# Antibody variants against FhaB

The target is the FHA domain-containing protein FhaB from Planctomycetota.

Target sequence: MAEYGQLVPTGGGDSISLKKDKLLVGRRESCDIVLRFANVSSQHALLTLEAGYWFCKDLGSRNGTKVENLRISRKRLDPGTVIAFAKHAYTVDYDPEALGAFGAPPPDDDHMEEVLRRGLMDRAGLSRRDDKDPFANRNLADDD

Starting antibody Fv, numbered sequentially along each chain: VH: QITLKESGPTLVKPTQTLTLTCTVSGFSVSKDPVHWIRQPPGKALEWLGVIFFNDEKRYNAAFMSRLTITKDNSKNQVVLTMNNMDPVDTATYYCARLSRYYKSGAYWGQGTLVTVSS VL: DIQMTQSPSSLSASVGDRVTITCKASQDIGSWFAWYQQKPGKAPKLLIYDASSRATGVPDRFSGSGYGTDFTFTISSLQPEDIATYFCQQVYELPTTFGQGTKLEIK

Predicted complex (target, then binder):
């Protein structure tokens, strides 16, 4: 069932299955992971599976995304780390090798420039998720 | 307890297609990758390819035109198909679970010798 | 592809001797490196992973060291049951590649 891993709430409650390799996280019901809390942005963050590792990209959320209590823009989520969308914290639970990792993990934030060099689409999703970016574009109006 | 076991023909004629089956116990091929590696007699091991949980495959470029790796999750089996066999393809063929990042183990099947000759 | 060059190709030593085998990678692979033992007619057996960590059940006489491009495998006191071929593997990237092996014999 949870082939791509799960997010385990640190405060208790049901775990969230990671059901596909690109997941929009936010308050809006059209998100892949719906967090029904007022302090979560309508489109808060994007989770992408890259070379067997989950990455989280904050989508300009109002209250931020933190990994191990540090505010992030884009970060590789190693298994067992804690991610928080606003104040809602989860332990990331998965096995990178099972998901296609082999060898050295992909670099983190310090290669944002190199990611841009490889493809405009990967970077263009920071503010324009409606381009044909893999994580863009689920209807990005922030209503409710 | 993790085990892998290769099965299939041990003698193949040149130009024929080799099909080998890896039967896995102790982990699920729907969740963990399985590699194929071969060893020509007296020579180094050669990695052939891998199949991942989601049916994604990676192949060694040297063999890519002749290889197909597939799996059957319900039987917990991985299948290697190699077309157009030649005597230089004579080797012991292994399936393996190679674990580096979060697991310290490497689990190999016993291997099956495949001889390619007239 | 990353090439693994192993030295020596064969080695003869007496029981109790210290044995050293080296392996060089064609590029920096950090510690993404393993040592294997293979006895005739058997599958490879992992001895050392992460360049220096012993796999479960591997005796203390087996050790590994190195980082980057140069790696060393040591048997501190050779035992009769250590007759085998030993080879290295880089696990830095696919295709994973292997050294050609060092055949170890007892005098």
């Amino acid at each position: 069932m949870a082939e791509y891993g799960q997010l385990v709430p640190t405060g208790g409650g049901d775990s969230i299955s990671l059901k596909k390799d690109k997941l929009l996280v936010g308050r809006r019901e059209s998100c892949d992971i719906v967090l029904r809390f007022a302090n979560v942005s309508s489109q808060h963050a994007l989770l992408t599976l890259e070379a067997g590792y989950w990455f989280c990209k904050d989508l300009g959320s109002r209250n931020g995304t933190k990994v191990e209590n540090l505010r992030i823009s884009r970060k590789r989520l190693d298994p067992g780390t804690v991610i928080a969308f606003a104040k809602h914290a989860y332990t990331v639970d998965y096995d990178p090798e099972a998901l296609g990792a082999f060898g050295a993990p992909p670099p983190d934030d310090d290669h944002m420039e190199e990611v841009l060099r490889r493809g405009l689409m990967d970077r263009a999703g920071l503010s324009r998720r409606d381009d044909k970016d893999p994580f863009a574009n689920r209807n990005l109006a922030d209503d409710d | 307890q993790i085990t892998l076991k290769e099965s299939g023909p041990t003698l193949v004629k040149p130009t024929q297609t080799l099909t080998l089956t890896c039967t896995v116990s102790g982990f699920s091929v729907s969740k963990d990758p399985v590699h194929w590696i071969r060893q020509p007699p007296g020579k180094a091991l050669e990695w052939l390819g891998v199949i991942f949980f989601n049916d994604e495959k990676r192949y060694n470029a040297a063999f890519m035109s002749r290889l197909t790796i597939t799996k059957d999750n319900s039987k917990n089996q991985v299948v290697l198909t190699m077309n157009n066999m030649d005597p230089v393809d004579t080797a012991t063929y292994y399936c393996a679970r190679l674990s580096r990042y979060y697991k310290s183990g490497a689990y190999w099947g016993q291997g099956t010798l495949v001889t390619v000759s007239s | 592809d990353i090439q693994m060059t192993q030295s020596p190709s064969s080695l003869s030593a007496s029981v109790g001797d210290r044995v050293t085998i080296t392996c060089k990678a064609s590029q920096d692979i950090g510690s993404w490196f393993a040592w294997y033992q293979q006895k005739p007619g058997k599958a490879p057996k992992l001895l050392i992973y992460d360049a220096s960590s012993r796999a479960t059940g591997v005796p203390d006489r087996f050790s590994g060291s190195g980082y980057g491009t140069d790696f060393t495998f040591t048997i501190s006191s050779l035992q009769p049951e250590d007759i085998a071929t030993y080879f290295c593997q880089q696990v830095y990237e696919l295709p994973t590649t292997f050294g050609q092996g060092t055949k170890l014999e007892i005098k």

All structures and binding outcomes here are computed predictions, and none comes from an assay.

## The contacts around target E97 and F102

What happens with heavy H35L and Y101N, when heavy H35 rests against target F102 and heavy Y101 against target P96 and E97?

The result is a large predicted loss against the starting design, which remains the parent sequence. The variant cannot be placed reliably on the target, so its contacts are unknown. Two rings leave the interface at once, and either removal could be responsible.

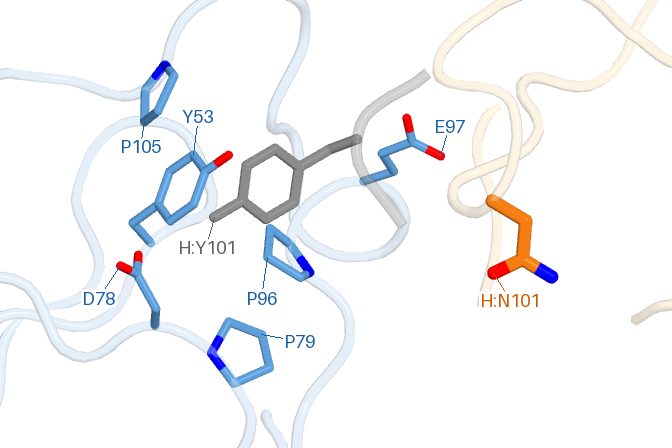
Heavy Y101N is overlaid on the parent pose near target P96 and E97, with the old side chain gray, the new one orange and target residues blue. Dashes in these pictures mark polar contacts in a single prediction; some don't hold up in repeat predictions, and the text doesn't count them.

How does heavy Y101T fare alongside light L94Y, which replaces a leucine touching target F102?

It comes out far behind in the prediction, again without a dependable pose. Threonine may cover target P96 and E97 less well than tyrosine does, or the larger light-chain residue may crowd target F102.

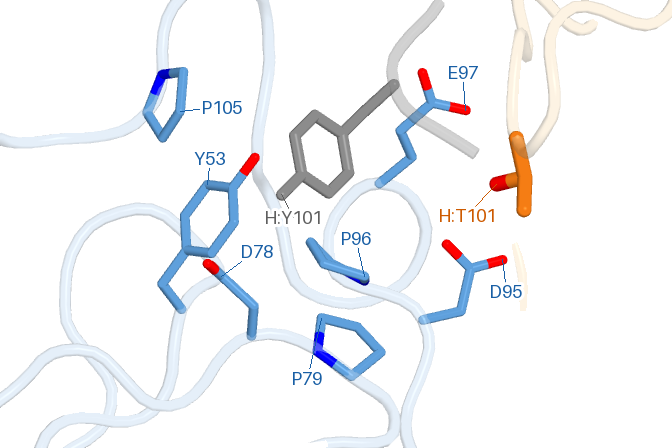
Heavy Y101T is laid onto the parent pose near target D95, P96 and E97.

Heavy S99 hydrogen-bonds to target E97, heavy Y102 has no consistent contact, and light T96 touches target F102. What follows from heavy S99D and Y102S with light T96L?

A large predicted loss follows, and the binding geometry is unresolved. Aspartate would put a negative charge beside target E97, making repulsion plausible, though the other two changes may also contribute.

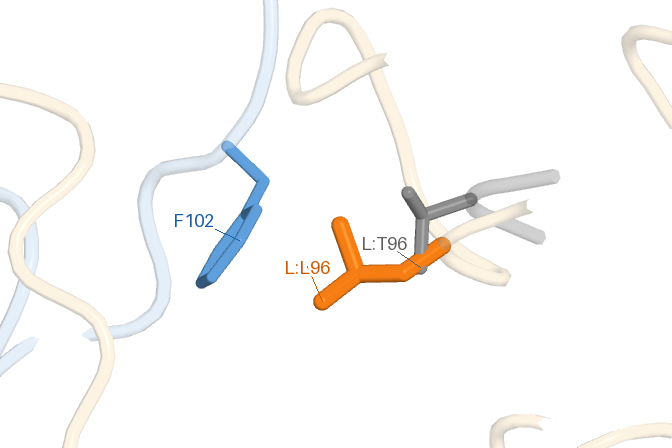
Light T96L is shown beside target F102.

## Heavy CDR2 and CDR3 along target D95 to G100

What about heavy F52L and K103H with light T96V, where heavy F52 lies against target G100, heavy K103 makes no lasting contact and light T96 meets target F102?

This variant also falls far behind the parent sequence in the prediction. No trustworthy pose is available to explain why. Leucine gives up a flat ring and valine gives up threonine's hydroxyl, but the three changes cannot be weighed separately.

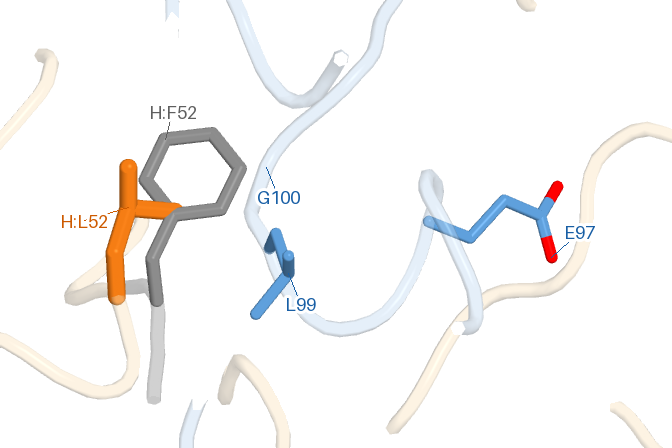
Heavy F52L is shown with target E97, L99 and G100.

Does it matter if heavy F52S removes the ring over target G100 while light E93V replaces a residue that only grazes target F102?

The prediction is about level. Heavy S52 and light V93 make only faint contact with those same partners. As the pose shifts, heavy S99 loses its hydrogen bond to target E97 and heavy R100 gains a salt bridge with target D95, which may offset the lost contacts.

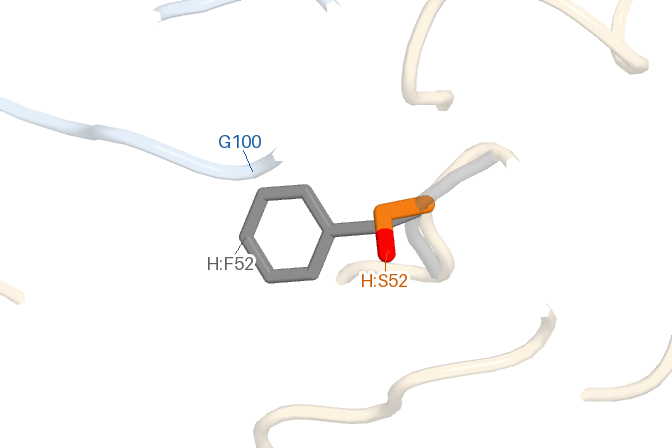
Heavy F52S is shown near target G100, with the parent laid onto the new pose.

Heavy S99 and the backbone of heavy R100 hydrogen-bond to target E97, while light Y92 lies against target A104 and bonds to it backbone to backbone. What do heavy S99G and R100Y with light Y92L do?

They leave predicted binding essentially unchanged, and the parent sequence is kept. In a shifted pose, both new heavy residues just brush target E97, and light L92 skims target F102 to A104. The contacts do not explain why losing those bonds costs so little.

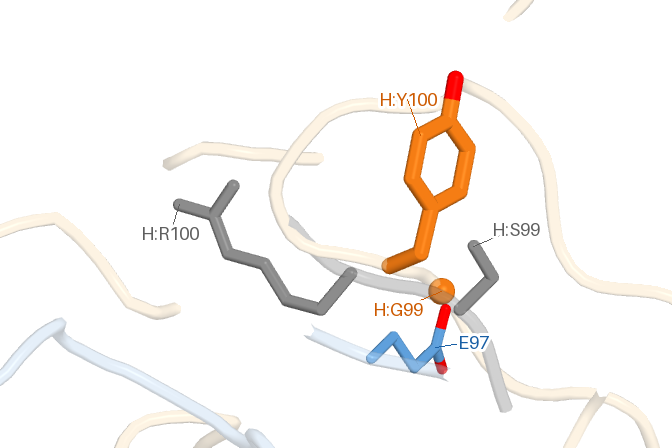
Heavy R100Y and S99G are shown beside target E97.

What comes of pairing heavy F52W, at the contact with target G100, with heavy Y101R, at the contact with target P96 and E97?

The pair brings a large predicted gain, and this variant becomes the parent sequence. Heavy W52 still covers target G100 and adds a hydrogen bond to the backbone of target E97. Heavy R101 forms a salt bridge with target D144. The pose moves, and heavy S99 and R100 lose their earlier hydrogen bonds to target E97.

Tryptophan probably suits this spot because its broad ring can lie close to a glycine while offering an NH donor that phenylalanine lacks. The new charge pair may also help, so neither change can take sole credit.

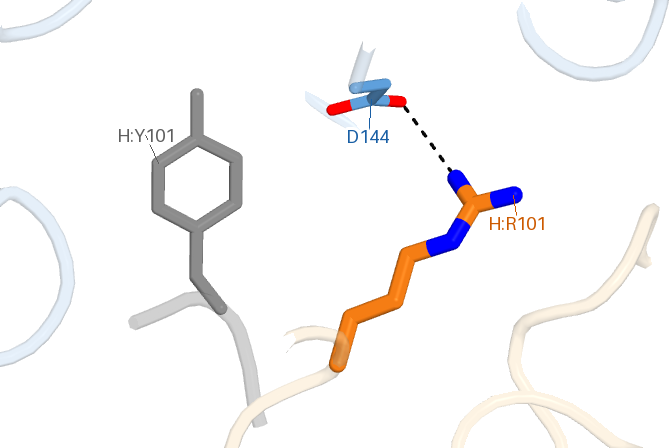
Heavy Y101R is shown with target D144, with the parent laid onto the new pose.

## Heavy position 53 and light CDR1

Heavy F53 now sits against target Y4 and L99, light Q27 has no stable partner, and light D28 touches target K132. How do heavy F53Y and light Q27W and D28Y perform?

They come out behind in the prediction and are dropped. The pose shifts, with heavy Y53 keeping the same partners, light W27 reaching target L116 and light Y28 meeting target V115. The added hydroxyl at heavy 53 may be awkward in a nonpolar spot, but the contacts reveal no clear cause.

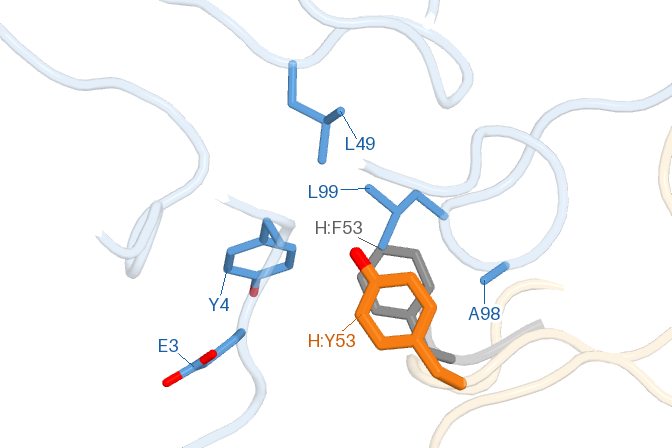
Heavy F53Y is shown among target E3, Y4, A98 and L99.

## The two CDR3 loops

What is the effect of heavy S99R and R100T with light Y92R? In the parent sequence, heavy S99 hardly reaches target E97, heavy R100 lies against it in a salt bridge, and light Y92 contacts target A104 and R128.

The effect is a predicted gain, and all three changes enter the parent sequence. In the adjusted pose, heavy R99 forms a salt bridge with target D95 and lies along target E97. Heavy T100 hydrogen-bonds to target E97 through both backbone and side chain, touches target F102 and G103, and bonds to the latter's backbone. Light R92 keeps the packing and backbone bond with target A104.

A likely reading is that arginine at heavy 99 serves the acidic patch while the compact threonine fits close to the target loop.

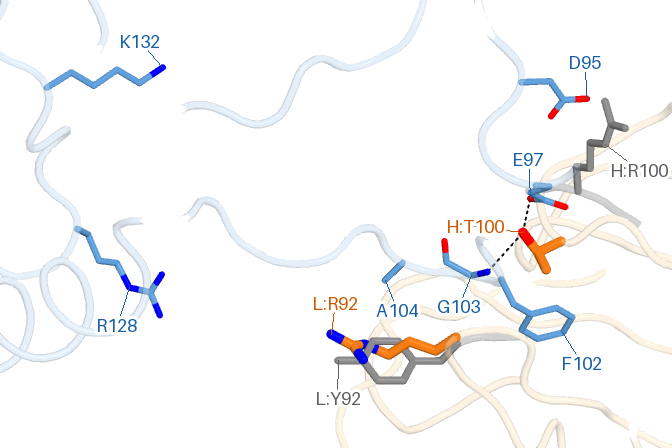
Heavy R100T and light Y92R are shown with target E97, F102, G103, A104 and R128.

What if heavy R99S and T100R restore the earlier residues at these contacts with target D95, E97, F102 and G103, while light R92 stays?

The reversal gives a predicted loss and is not kept. The pose shifts, leaving heavy S99 scarcely in contact with target E97 and heavy R100 with only a backbone hydrogen bond to it. This supports a contribution from heavy R99 and T100 as a pair, without separating them.

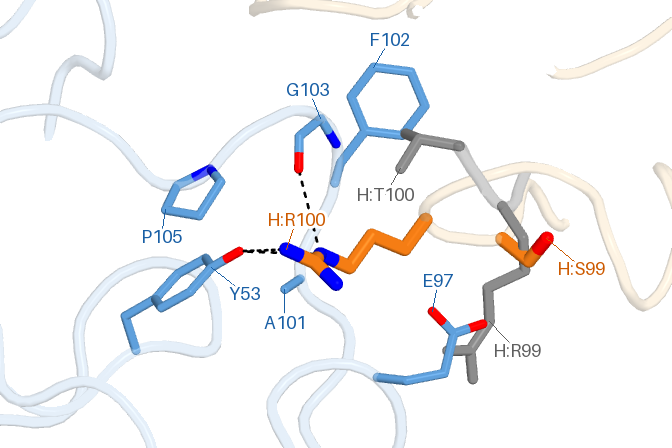
Heavy T100R and R99S are shown near target E97, F102 and G103, with the parent laid onto the new pose.

Where does a variant land with heavy R99I, at the contact with target D95 and E97, and light L94F, beside target F102?

It lands far behind in the prediction. Isoleucine cannot form the salt bridge and only brushes target E97, and heavy T100 loses its bond to the backbone of target G103. Light F94 still touches target F102. The missing polar contacts are a likely cause, although the bulkier light residue may share the blame.

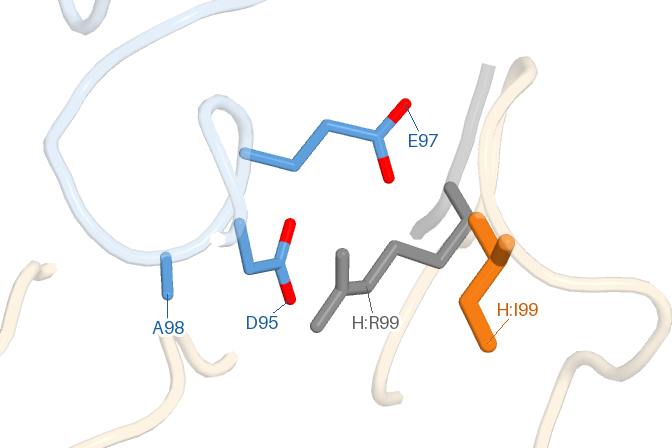
Heavy R99I is shown with target D95, E97 and A98.

## The flanks at target Y4 and A104

How do heavy F53L and light R92G compare, given that heavy F53 touches target Y4 and L99 and light R92 rests on target A104?

Together they produce a predicted loss. In a shifted pose, heavy L53 contacts target A98 and L99 but no longer Y4, and heavy W52 picks up target L99. Light G92 retains the backbone bond to target A104 without the packing. Reduced side-chain contact on either flank could account for the result.

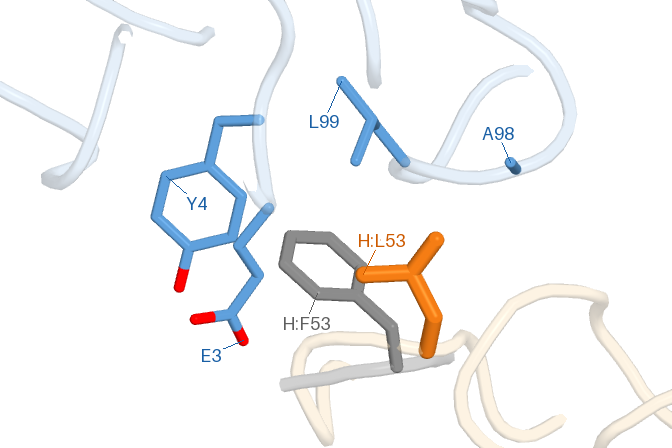
Heavy F53L is shown near target Y4, A98 and L99, with the parent laid onto the new pose.

Heavy T100 engages target E97, F102 and G103, and light W32 spans target G103 to P105. What happens with heavy T100Q and light W32L?

Predicted binding holds roughly steady, so the parent sequence stands. Heavy Q100 keeps its backbone bond to target E97, the contact with target F102 and the bond to the backbone of target G103, but lacks threonine's side-chain bond to target E97. Light L32 touches only target A104. The surviving bonds may be enough to hold this stretch.

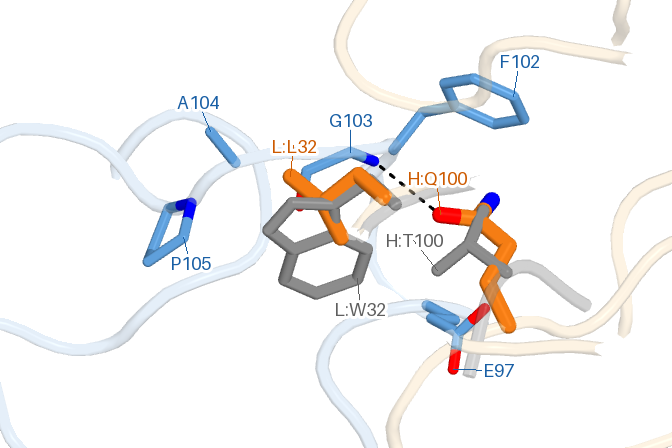
Heavy T100Q and light W32L are shown with target E97 and F102 to P105.

And what of heavy F53G, at the contact with target Y4 and L99, combined with light L94F next to target F102?

The prediction shows a large loss. The pose shifts and heavy G53 makes no consistent contact, while light F94 stays against target F102 and heavy Y102 meets target E97. Removing the ring at heavy 53 probably hurts, but both variants carrying light L94F fall far behind, so that change is also suspect.

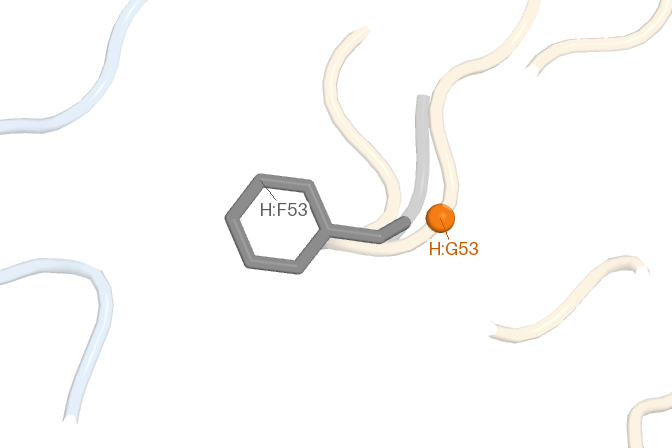
Heavy F53G is shown with the parent laid onto the new pose and no target residue near enough to draw.

## The whole interface

Which design ranks highest overall?

It is the one carrying heavy F52W, S99R, R100T and Y101R with light Y92R. It comes out far ahead of the start in the prediction, with a confidently modelled interface.

Its sequence: VH: QITLKESGPTLVKPTQTLTLTCTVSGFSVSKDPVHWIRQPPGKALEWLGVIWFNDEKRYNAAFMSRLTITKDNSKNQVVLTMNNMDPVDTATYYCARLRTRYKSGAYWGQGTLVTVSS VL: DIQMTQSPSSLSASVGDRVTITCKASQDIGSWFAWYQQKPGKAPKLLIYDASSRATGVPDRFSGSGYGTDFTFTISSLQPEDIATYFCQQVRELPTTFGQGTKLEIK

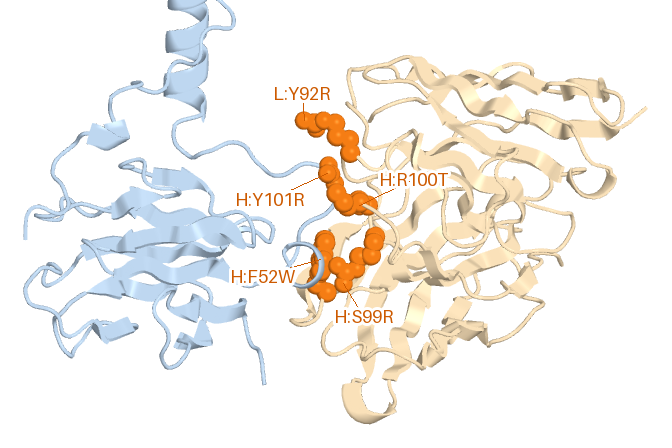
The whole complex is shown with the target pale blue, the binder pale orange and side chains that differ from the start as orange spheres.

What does this target want from a binder?

The predictions favor a binder that follows target D95 to P105 closely. On the heavy chain, that means tryptophan at 52 to cover target G100 and donate a hydrogen bond, and phenylalanine at 53 against target Y4 and L99. They also favor arginine at heavy 99 for target D95, paired with a neutral hydrogen-bonding residue at heavy 100, either threonine or possibly glutamine. Heavy R101 belongs to a favored pair, but its salt bridge to target D144 is not among the best design's contacts, so its own role is uncertain.

Around target F102, the predictions favor keeping heavy H35 and light V91, L94 and T96, though light V91 is never varied. Light 92 supplies a backbone bond to target A104, against which either arginine or tyrosine can rest. Light W32 covers target G103 to P105, although leucine appears tolerable there.

The changes to avoid, each seen only in combination with others, are an acidic or branched nonpolar residue at heavy 99, a smaller side chain or tyrosine at heavy 53, a short polar residue at heavy 101, an aromatic ring at light 94, and aliphatic replacements at heavy 35 or light 96.